Engineer: The target is [ribosomal protein bS18]-alanine N-acetyltransferase from Halanaerobiaceae: MYIEIVSMKETHLDDVLRIEEDSFPDPWSLRSFCREIKENPYAHYFVALNSSKVIGYIGGWVIIDELHITNLAVDPLYRRKGIARKLLNRLVVRAKQEGSLRVTLEVRVSNSSAIALYKKYGFIPVGCRPKYYTNDHEDALIMWKEIIDEGE

The starting nanobody, numbered sequentially, is: QWQLVESGGGLVQAGGSLRLSCTASGFTFSLYNMAWYRQTAGNEREWVAFITFTGNPLYAKSVKGRFTISRDNAKNTVYLQMNSLKPEDTAVYYCATVTPRSLFRGIPPYWGQGTPVTVSS

Predicted structure:
């Protein structure tokens, strides 16, 4: 399996939307992704390619000295193969180059596999937002990581 | 109960300024990202400004350089300083709690009741 990580472009969006719709109960639209990659100067989005097919993606906003991760998804057929970690590494390297000192994200408390991945990547929980997700009133866990050289 | 209460709206001449406030209660305000949205009649609410729970701001293109969002965690309050107002800024302004993923969808978990702003030409 040959995995390449590149900047997200419009030509990737059909595959991205397929994964998004399969991964989230509240998926972004094509318009939302287009706005992020074309119009948001704070946004940084990457795709993972297996021989030109999109199999995962990540995105986030660099706001002053913080990276805020907005999206991370991997095609179900390609999970548990280190692709999410590779995507995280690429985005964090870009954010560090842009001046970020720390990374934050929000995750459903029921998403134990994502929480385990984030903990292995060095995130720690720092707070909880009760009943935050409107579709099912699930709690959001807030996670935080300092960006340091040994995690590159 | 969770509340967000906006204030500070009113009538102002083009080129003028207004400062909006949004006071929160019923939740741990310092842990929440906050945003301002605005809505004109018959249209969807649009995002205006965003501030992270750590105080870092972000702005919609249409207001960048004219509006400033800030927060005071001791007062559970988020502010929107609106300068160089234009007639197209006329709207009802709402504050909300948001996530980065939900910001542009206009469907945040908690909304205030809104404060109207009218900019006359």
């Amino acid at each position: 399996m040959y995995i390449e990580i590149v900047s997200m472009k419009e030509t990737h969006l059909d595959d991205v939307l397929r994964i998004e719709e399969d991964s989230f109960p509240d998926p972004w639209s094509l318009r939302s992704f287009c706005r992020e990659i074309k119009e948001n100067p704070y946004a940084h989005y990457f795709v993972a390619l297996n021989s030109s097919k999109v199999i995962g993606y990540i995105g986030g906003w660099v706001i002053i000295d913080e990276l805020h991760i907005t999206n991370l998804a991997v095609d179900p057929l390609y999970r548990r193969k280190g692709i999410a970690r590779k995507l995280l590494n690429r985005l964090v390297v870009r954010a560090k180059q842009e001046g970020s000192l720390r990374v934050t994200l929000e995750v459903r408390v029921s998403n134990s596999s994502a929480i385990a991945l984030y903990k292995k990547y060095g995130f720690i929980p720092v707070g909880c937002r009760p009943k935050y997700y409107t579709n099912d009133h699930e709690d959001a866990l807030i996670m935080w990581k300092e960006i340091i050289d040994e995690g590159e | 109960q969770w509340q967000l209460v906006e204030s500070g709206g009113g009538l102002v001449q083009a080129g003028g300024s207004l400062r909006l406030s949004c006071t929160a209660s019923g939740f741990t305000f310092s842990l929440y990202n906050m945003a301002w949205y605005r809505q004109t009649a018959g249209n969807e609410r649009e995002w205006v400004a965003f501030i992270t729970f750590t105080g870092n701001p972000l702005y919609a293109k249409s207001v960048k350089g004219r509006f400033t969002i800030s927060r005071d965690n001791a007062k559970n309050t988020v502010y929107l300083q609106m300068n160089s107002l234009k007639p197209e800024d006329t709207a009802v302004y709402y504050c909300a709690t948001v996530t980065p993923r939900s910001l542009f969808r206009g469907i945040p978990p908690y909304w205030g009741q809104g404060t109207p702003v009218t900019v006359s030409s």

Analyst: Every structure and outcome here is a prediction, not a measurement.

Engineer: The binder's CDR2 Asn56 touches target Ile64 and hydrogen-bonds to Asp65 and the Ile63 backbone. Its CDR3 Phe104 rests on target Trp61. How would you classify asparagine 56 to glycine with phenylalanine 104 to arginine?

Analyst: Predicted binding decreases. No reliable pose emerges, and neither edit can be singled out.

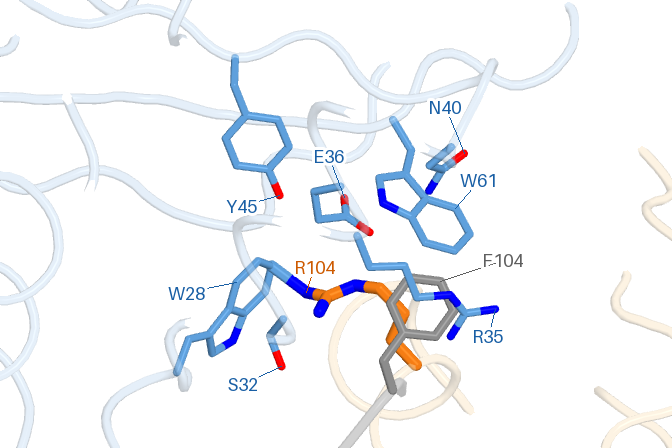
Phenylalanine 104 to arginine, old side chain gray and new orange, with target Arg35 and Trp61 in blue. Throughout, dashed lines are the polar contacts of just the one model drawn; some don't hold up in repeat predictions, and the text doesn't count them.

Engineer: In CDR1, Asn33 grazes target Glu106 and Arg129. Does asparagine 33 to arginine make a better or worse binder?

Analyst: Neither; it is predicted to stay comparable. Arginine hydrogen-bonds to target His68 and forms a salt bridge with Glu106. Repulsion from target Arg129 and lost CDR3 contacts may offset that.

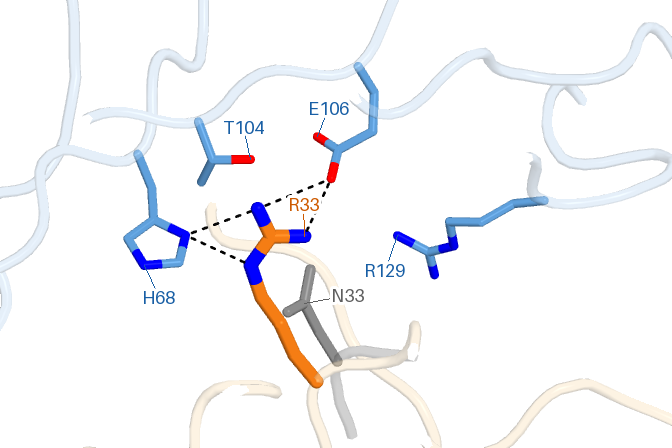
Asparagine 33 to arginine, near target His68, Glu106 and Arg129.

Engineer: What is the expected effect of asparagine 56 to tyrosine, against the target's Ile63 to Asp65 stretch?

Analyst: It is expected to diminish binding. The hydrogen bond to target Asp65 survives, but Ile63 loses its backbone bond and its contact with binder Phe50. Despite a new salt bridge elsewhere, the ring may be too bulky here.

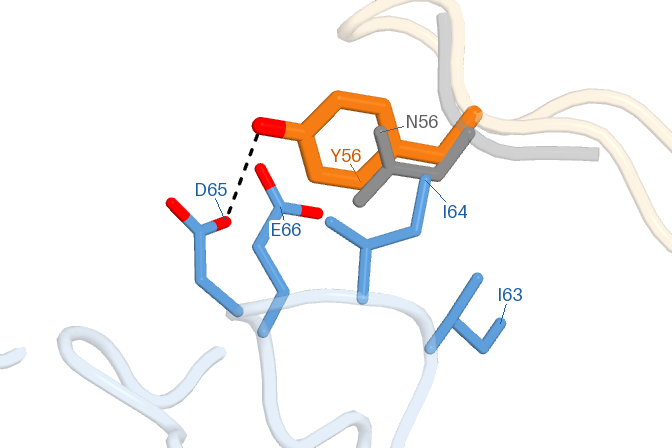
Asparagine 56 to tyrosine, beside target Ile63 through Glu66.

Engineer: CDR3's Arg101 forms a salt bridge with target Glu20 and hydrogen bonds with Asp26 and Trp28. Is binding preserved with arginine 101 to leucine?

Analyst: No, predicted binding is reduced. Only packing against target Trp28 remains, suggesting an aliphatic group suits this polar, aromatic site poorly.

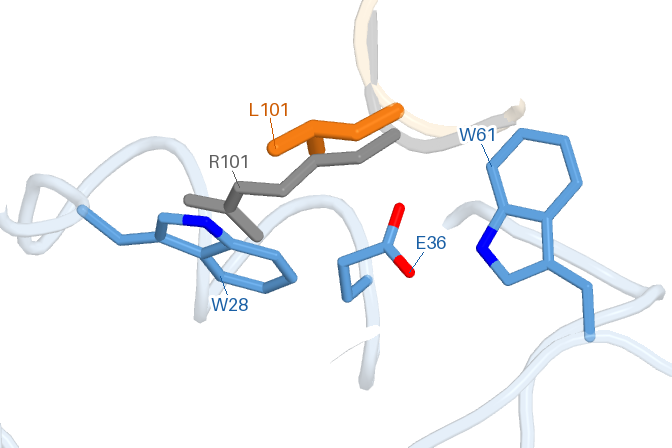
Arginine 101 to leucine near target Trp28 and Trp61, with the old binder overlaid on the new pose.

Engineer: CDR2's Phe50 leans on target Ile63. Does phenylalanine 50 to tyrosine make the binder stickier?

Analyst: No, about equally sticky as modelled. The retained ring still meets Ile63, and the hydroxyl apparently adds little.

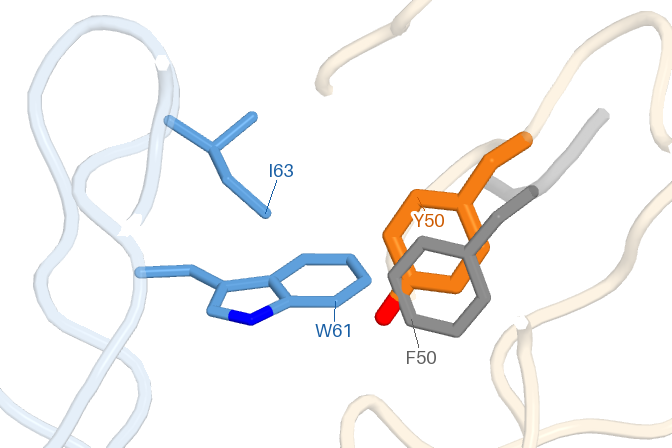
Phenylalanine 50 to tyrosine, near target Trp61 and Ile63.

Engineer: CDR3's Pro100 sits against target Trp61 and His68. Classify the effect of proline 100 to valine.

Analyst: Predicted binding increases, making this candidate the current lead. Valine keeps both contacts and adds target Thr70, while binder Leu58 reaches target Ile63. The branched side chain probably fits these strands better.

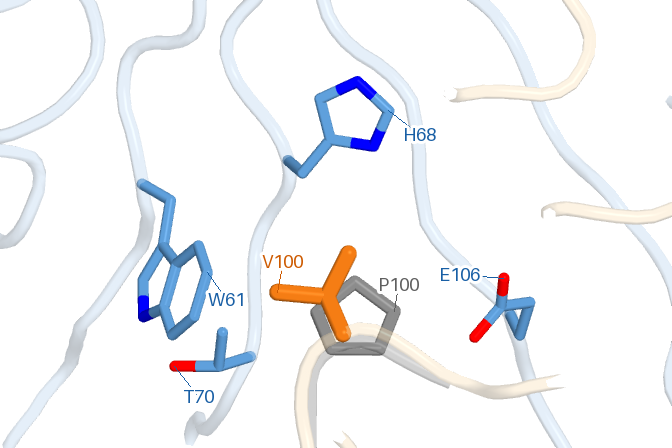
Proline 100 to valine, against target Trp61, His68 and Thr70.

Engineer: In that lead's CDR3, Phe104 touches target Trp61, while Ile107 has no steady partner. Is it better or worse with phenylalanine 104 to arginine and isoleucine 107 to leucine?

Analyst: Comparable, by prediction. Arginine still touches Trp61, though near the target's like-charged Arg35, and leucine finds no lasting contact. This hints that glycine hurt the first candidate, although the backgrounds differ.

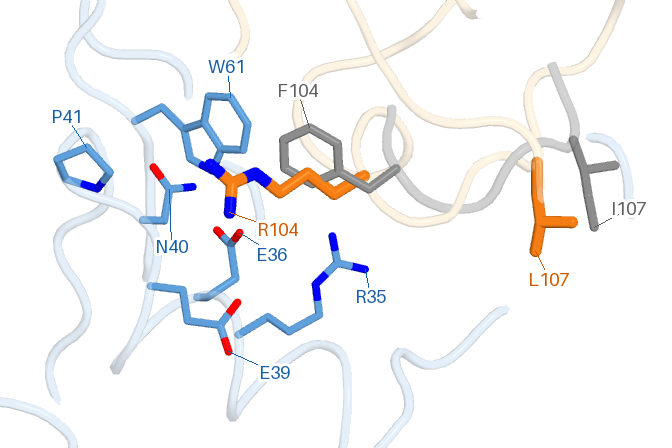
Phenylalanine 104 to arginine and isoleucine 107 to leucine, with target Arg35 and Trp61.

Engineer: What should I expect from valine 100 to isoleucine with phenylalanine 104 to methionine? The old pair covers target Trp61, His68 and Thr70.

Analyst: No effect on binding is expected. Both keep their partners, though binder Thr52 leaves target Ile63. Similar hydrophobic groups seem tolerated.

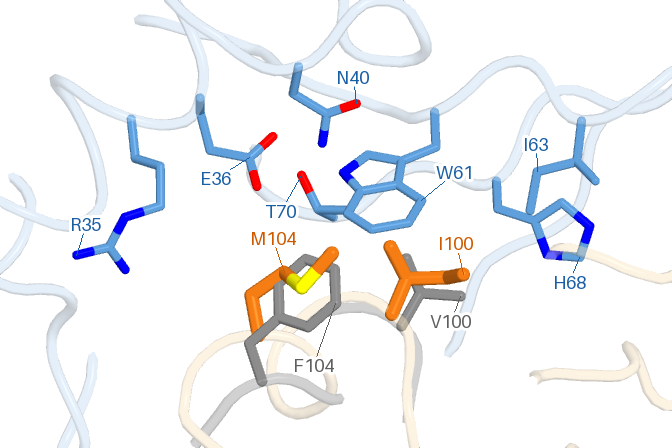
Valine 100 to isoleucine and phenylalanine 104 to methionine, around target Trp61, His68 and Thr70.

Engineer: CDR2's Leu58 contacts target Tyr42, Trp61 and Ile63, and CDR3's Pro108 contacts nothing consistently. Is binding preserved with leucine 58 to alanine and proline 108 to alanine?

Analyst: Preserved and improved in the prediction, so both join the current lead. Ala58 keeps only target Tyr42, and Ala108 brushes target Thr134. Binder Trp47 now meets target Trp61, and the backbones of binder Tyr59 and Val98 hydrogen-bond to target Tyr42 and Tyr132, respectively. Less bulk or a freer loop may let the binder settle, but neither edit is isolated.

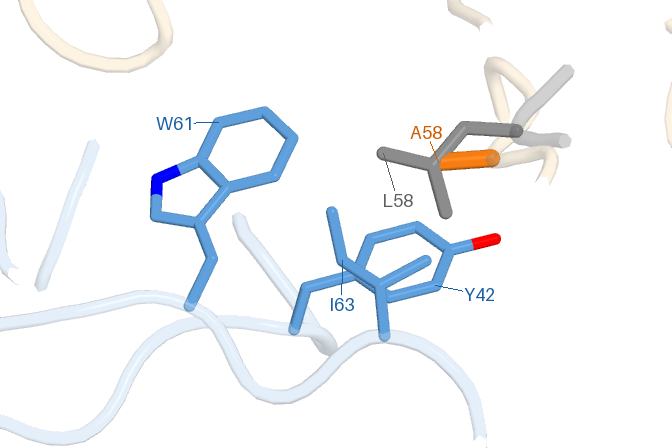
Leucine 58 to alanine, near target Tyr42, Trp61 and Ile63.

Engineer: CDR2's Thr52 touches target His68, and CDR3's Leu103 touches target Trp61. Does threonine 52 to leucine with leucine 103 to threonine make it stickier?

Analyst: No, less sticky as modelled. Both contacts persist and Leu52 adds target Ile63, but binder Leu31 and Pro57 lose target Ile142 and Ile64, respectively. Crowding at 52 or poorer hydrophobic cover at 103 could be responsible.

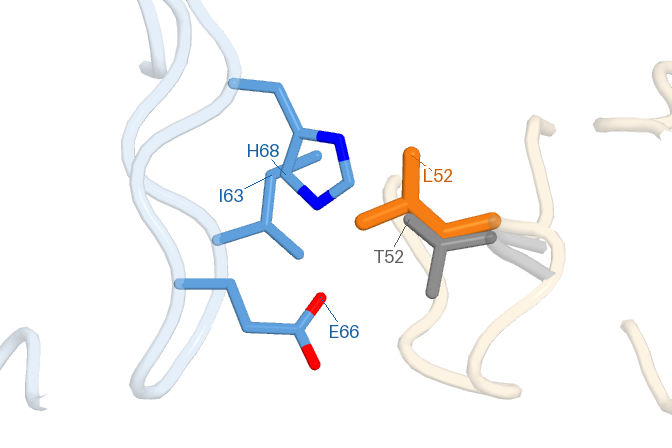
Threonine 52 to leucine, beside target Ile63, Glu66 and His68.

Engineer: Classify asparagine 56 to leucine, which replaces the amide bonded to target Ile63 and Asp65.

Analyst: Predicted binding is unchanged. Leucine lies against target Ile63, Ile64 and Glu66, and this packing plausibly makes up for the lost hydrogen bonds without tyrosine's bulk.

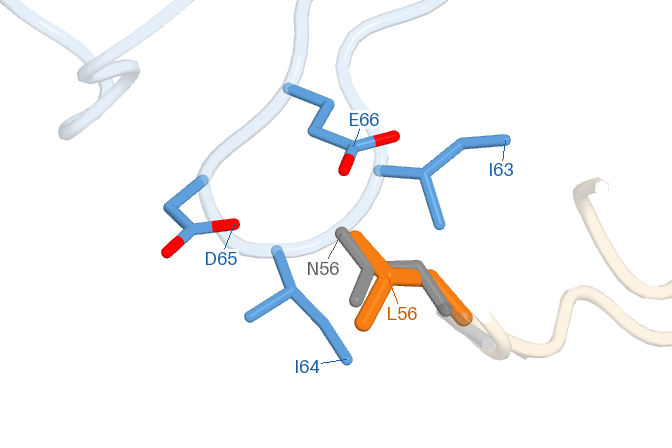
Asparagine 56 to leucine, along target Ile63 through Glu66.

Engineer: Phenylalanine 50 to asparagine removes the ring resting on target Ile63. Is that a better or worse binder?

Analyst: A worse one, by prediction. Asparagine only skims target Trp61 and Ile63, and is probably too small and polar for this hydrophobic patch.

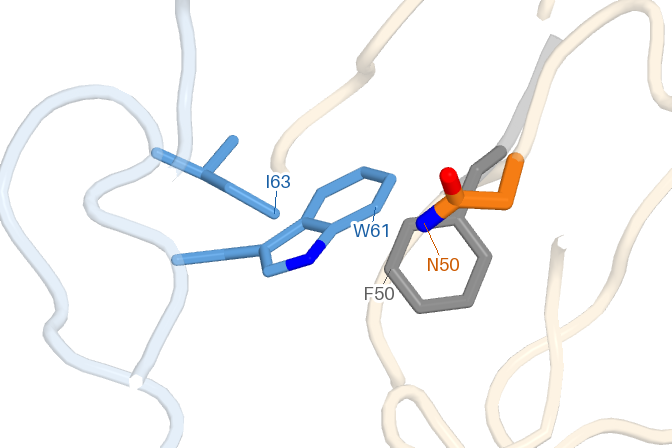
Phenylalanine 50 to asparagine, near target Trp61 and Ile63.

Engineer: CDR1's Leu31 touches target Ile142, and its backbone hydrogen-bonds to target Arg129. What do you expect from leucine 31 to tryptophan?

Analyst: It is expected to have no effect. Tryptophan keeps both interactions and reaches target Val126 and Gly127, but the extra surface apparently brings little.

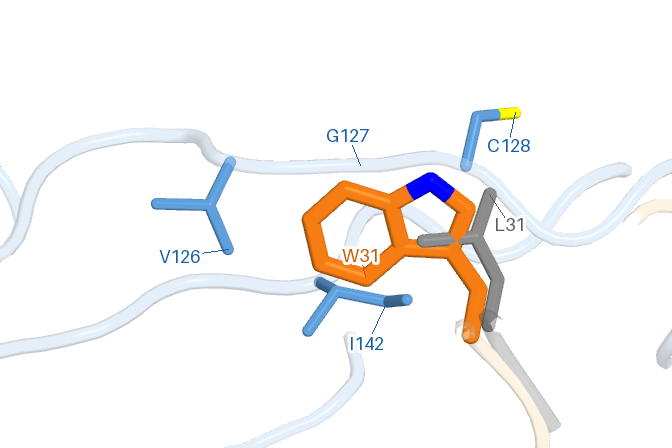
Leucine 31 to tryptophan, beside target Val126, Gly127 and Ile142.

Engineer: Binder Arg101 now pairs with target Glu20 and Asp26 and nestles against Phe24, Trp28 and Thr70. Is binding preserved with arginine 101 to isoleucine?

Analyst: No, predicted binding is greatly reduced. Only Trp28 packing survives. A branched, nonpolar side chain likely matches neither the site's shape nor its polarity.

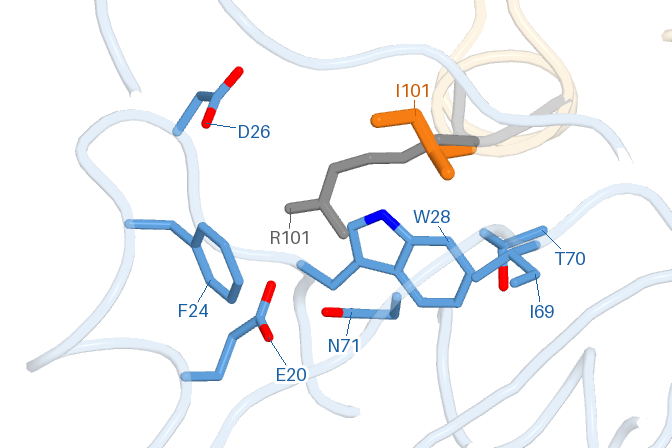
Arginine 101 to isoleucine, among target Glu20, Asp26 and Trp28.

Engineer: In that same acidic, aromatic site, does arginine 101 to glutamine make the binder stickier?

Analyst: No, it is modelled as less sticky. Only its backbone hydrogen bond to target Trp28 remains, so polarity without packing seems insufficient.

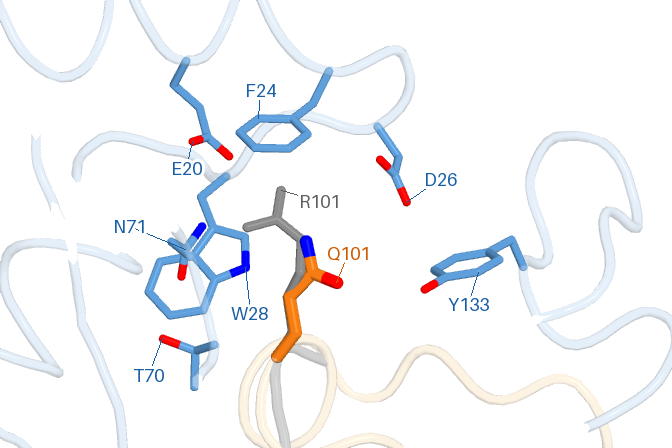
Arginine 101 to glutamine, among target Glu20, Phe24 and Trp28.

Engineer: CDR3's Ser102 has no stable target contact. Classify serine 102 to aspartate.

Analyst: Predicted binding increases, and this candidate becomes the current lead. The contacts don't explain why: aspartate sits near the target's like-charged Asp26, and binder Val98 loses its hydrogen bond to target Tyr132.

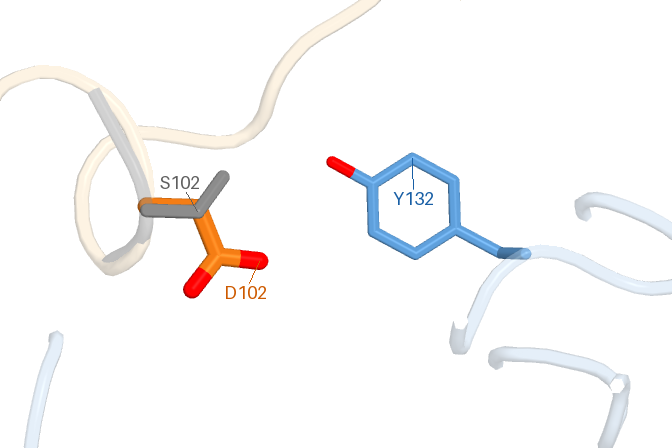
Serine 102 to aspartate, with target Tyr132.

Engineer: Binder Arg101 retains its network and also hydrogen-bonds to the target's Thr70 backbone. Is arginine 101 to histidine better or worse?

Analyst: Neither; predicted binding stays comparable, and arginine stays. Histidine loses the salt bridges but hydrogen-bonds to target Trp28 and rests against it and Thr70. Its flat, polar ring may compensate, so the salt bridges appear replaceable.

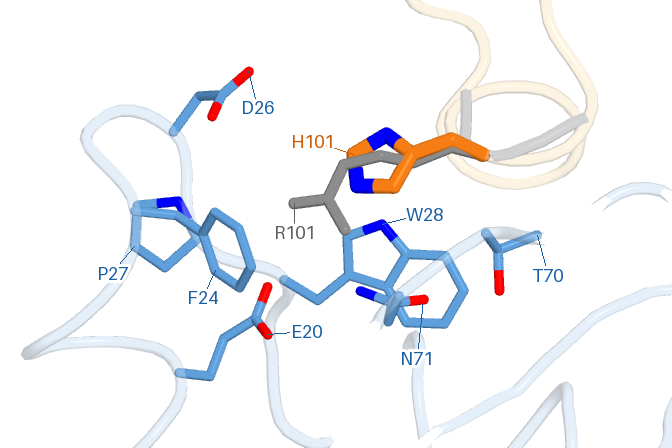
Arginine 101 to histidine, among target Asp26, Trp28 and Thr70.

Engineer: Which design is best overall?

Analyst: The one combining proline 100 to valine, leucine 58 to alanine, proline 108 to alanine and serine 102 to aspartate. It is predicted to bind far better than the start: QWQLVESGGGLVQAGGSLRLSCTASGFTFSLYNMAWYRQTAGNEREWVAFITFTGNPAYAKSVKGRFTISRDNAKNTVYLQMNSLKPEDTAVYYCATVTVRDLFRGIAPYWGQGTPVTVSS

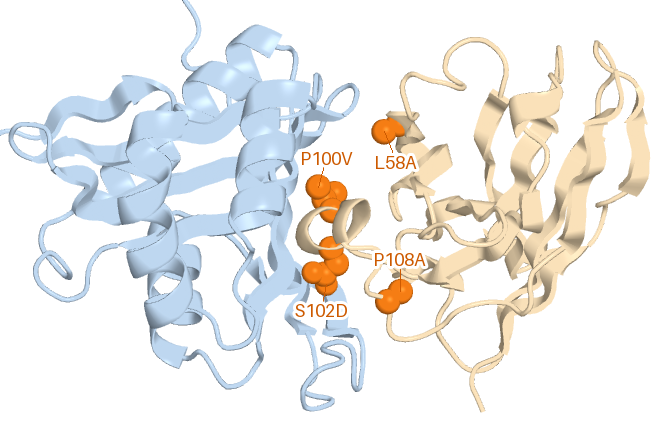
The final complex, target pale blue and binder pale orange, with changed side chains as orange spheres.

Engineer: What does this target want from a binder?

Analyst: The predictions favor hydrophobic cover over the target's Trp61, Ile63 and His68 strands, with an aromatic ring at binder position 50 and valine, or perhaps isoleucine, at 100. Beside target Trp28, they favor a residue at 101 that both packs and hydrogen-bonds, either arginine or histidine. Binder position 56 takes the mid-sized asparagine or leucine, while 31 and 104 appear more tolerant. Alanines at 58 and 108 are favored as a pair, and aspartate at 102 for unclear reasons.

They disfavor leucine, glutamine and especially isoleucine at 101, asparagine at 50, tyrosine and possibly glycine at 56, and leucine at 52 combined with threonine at 103.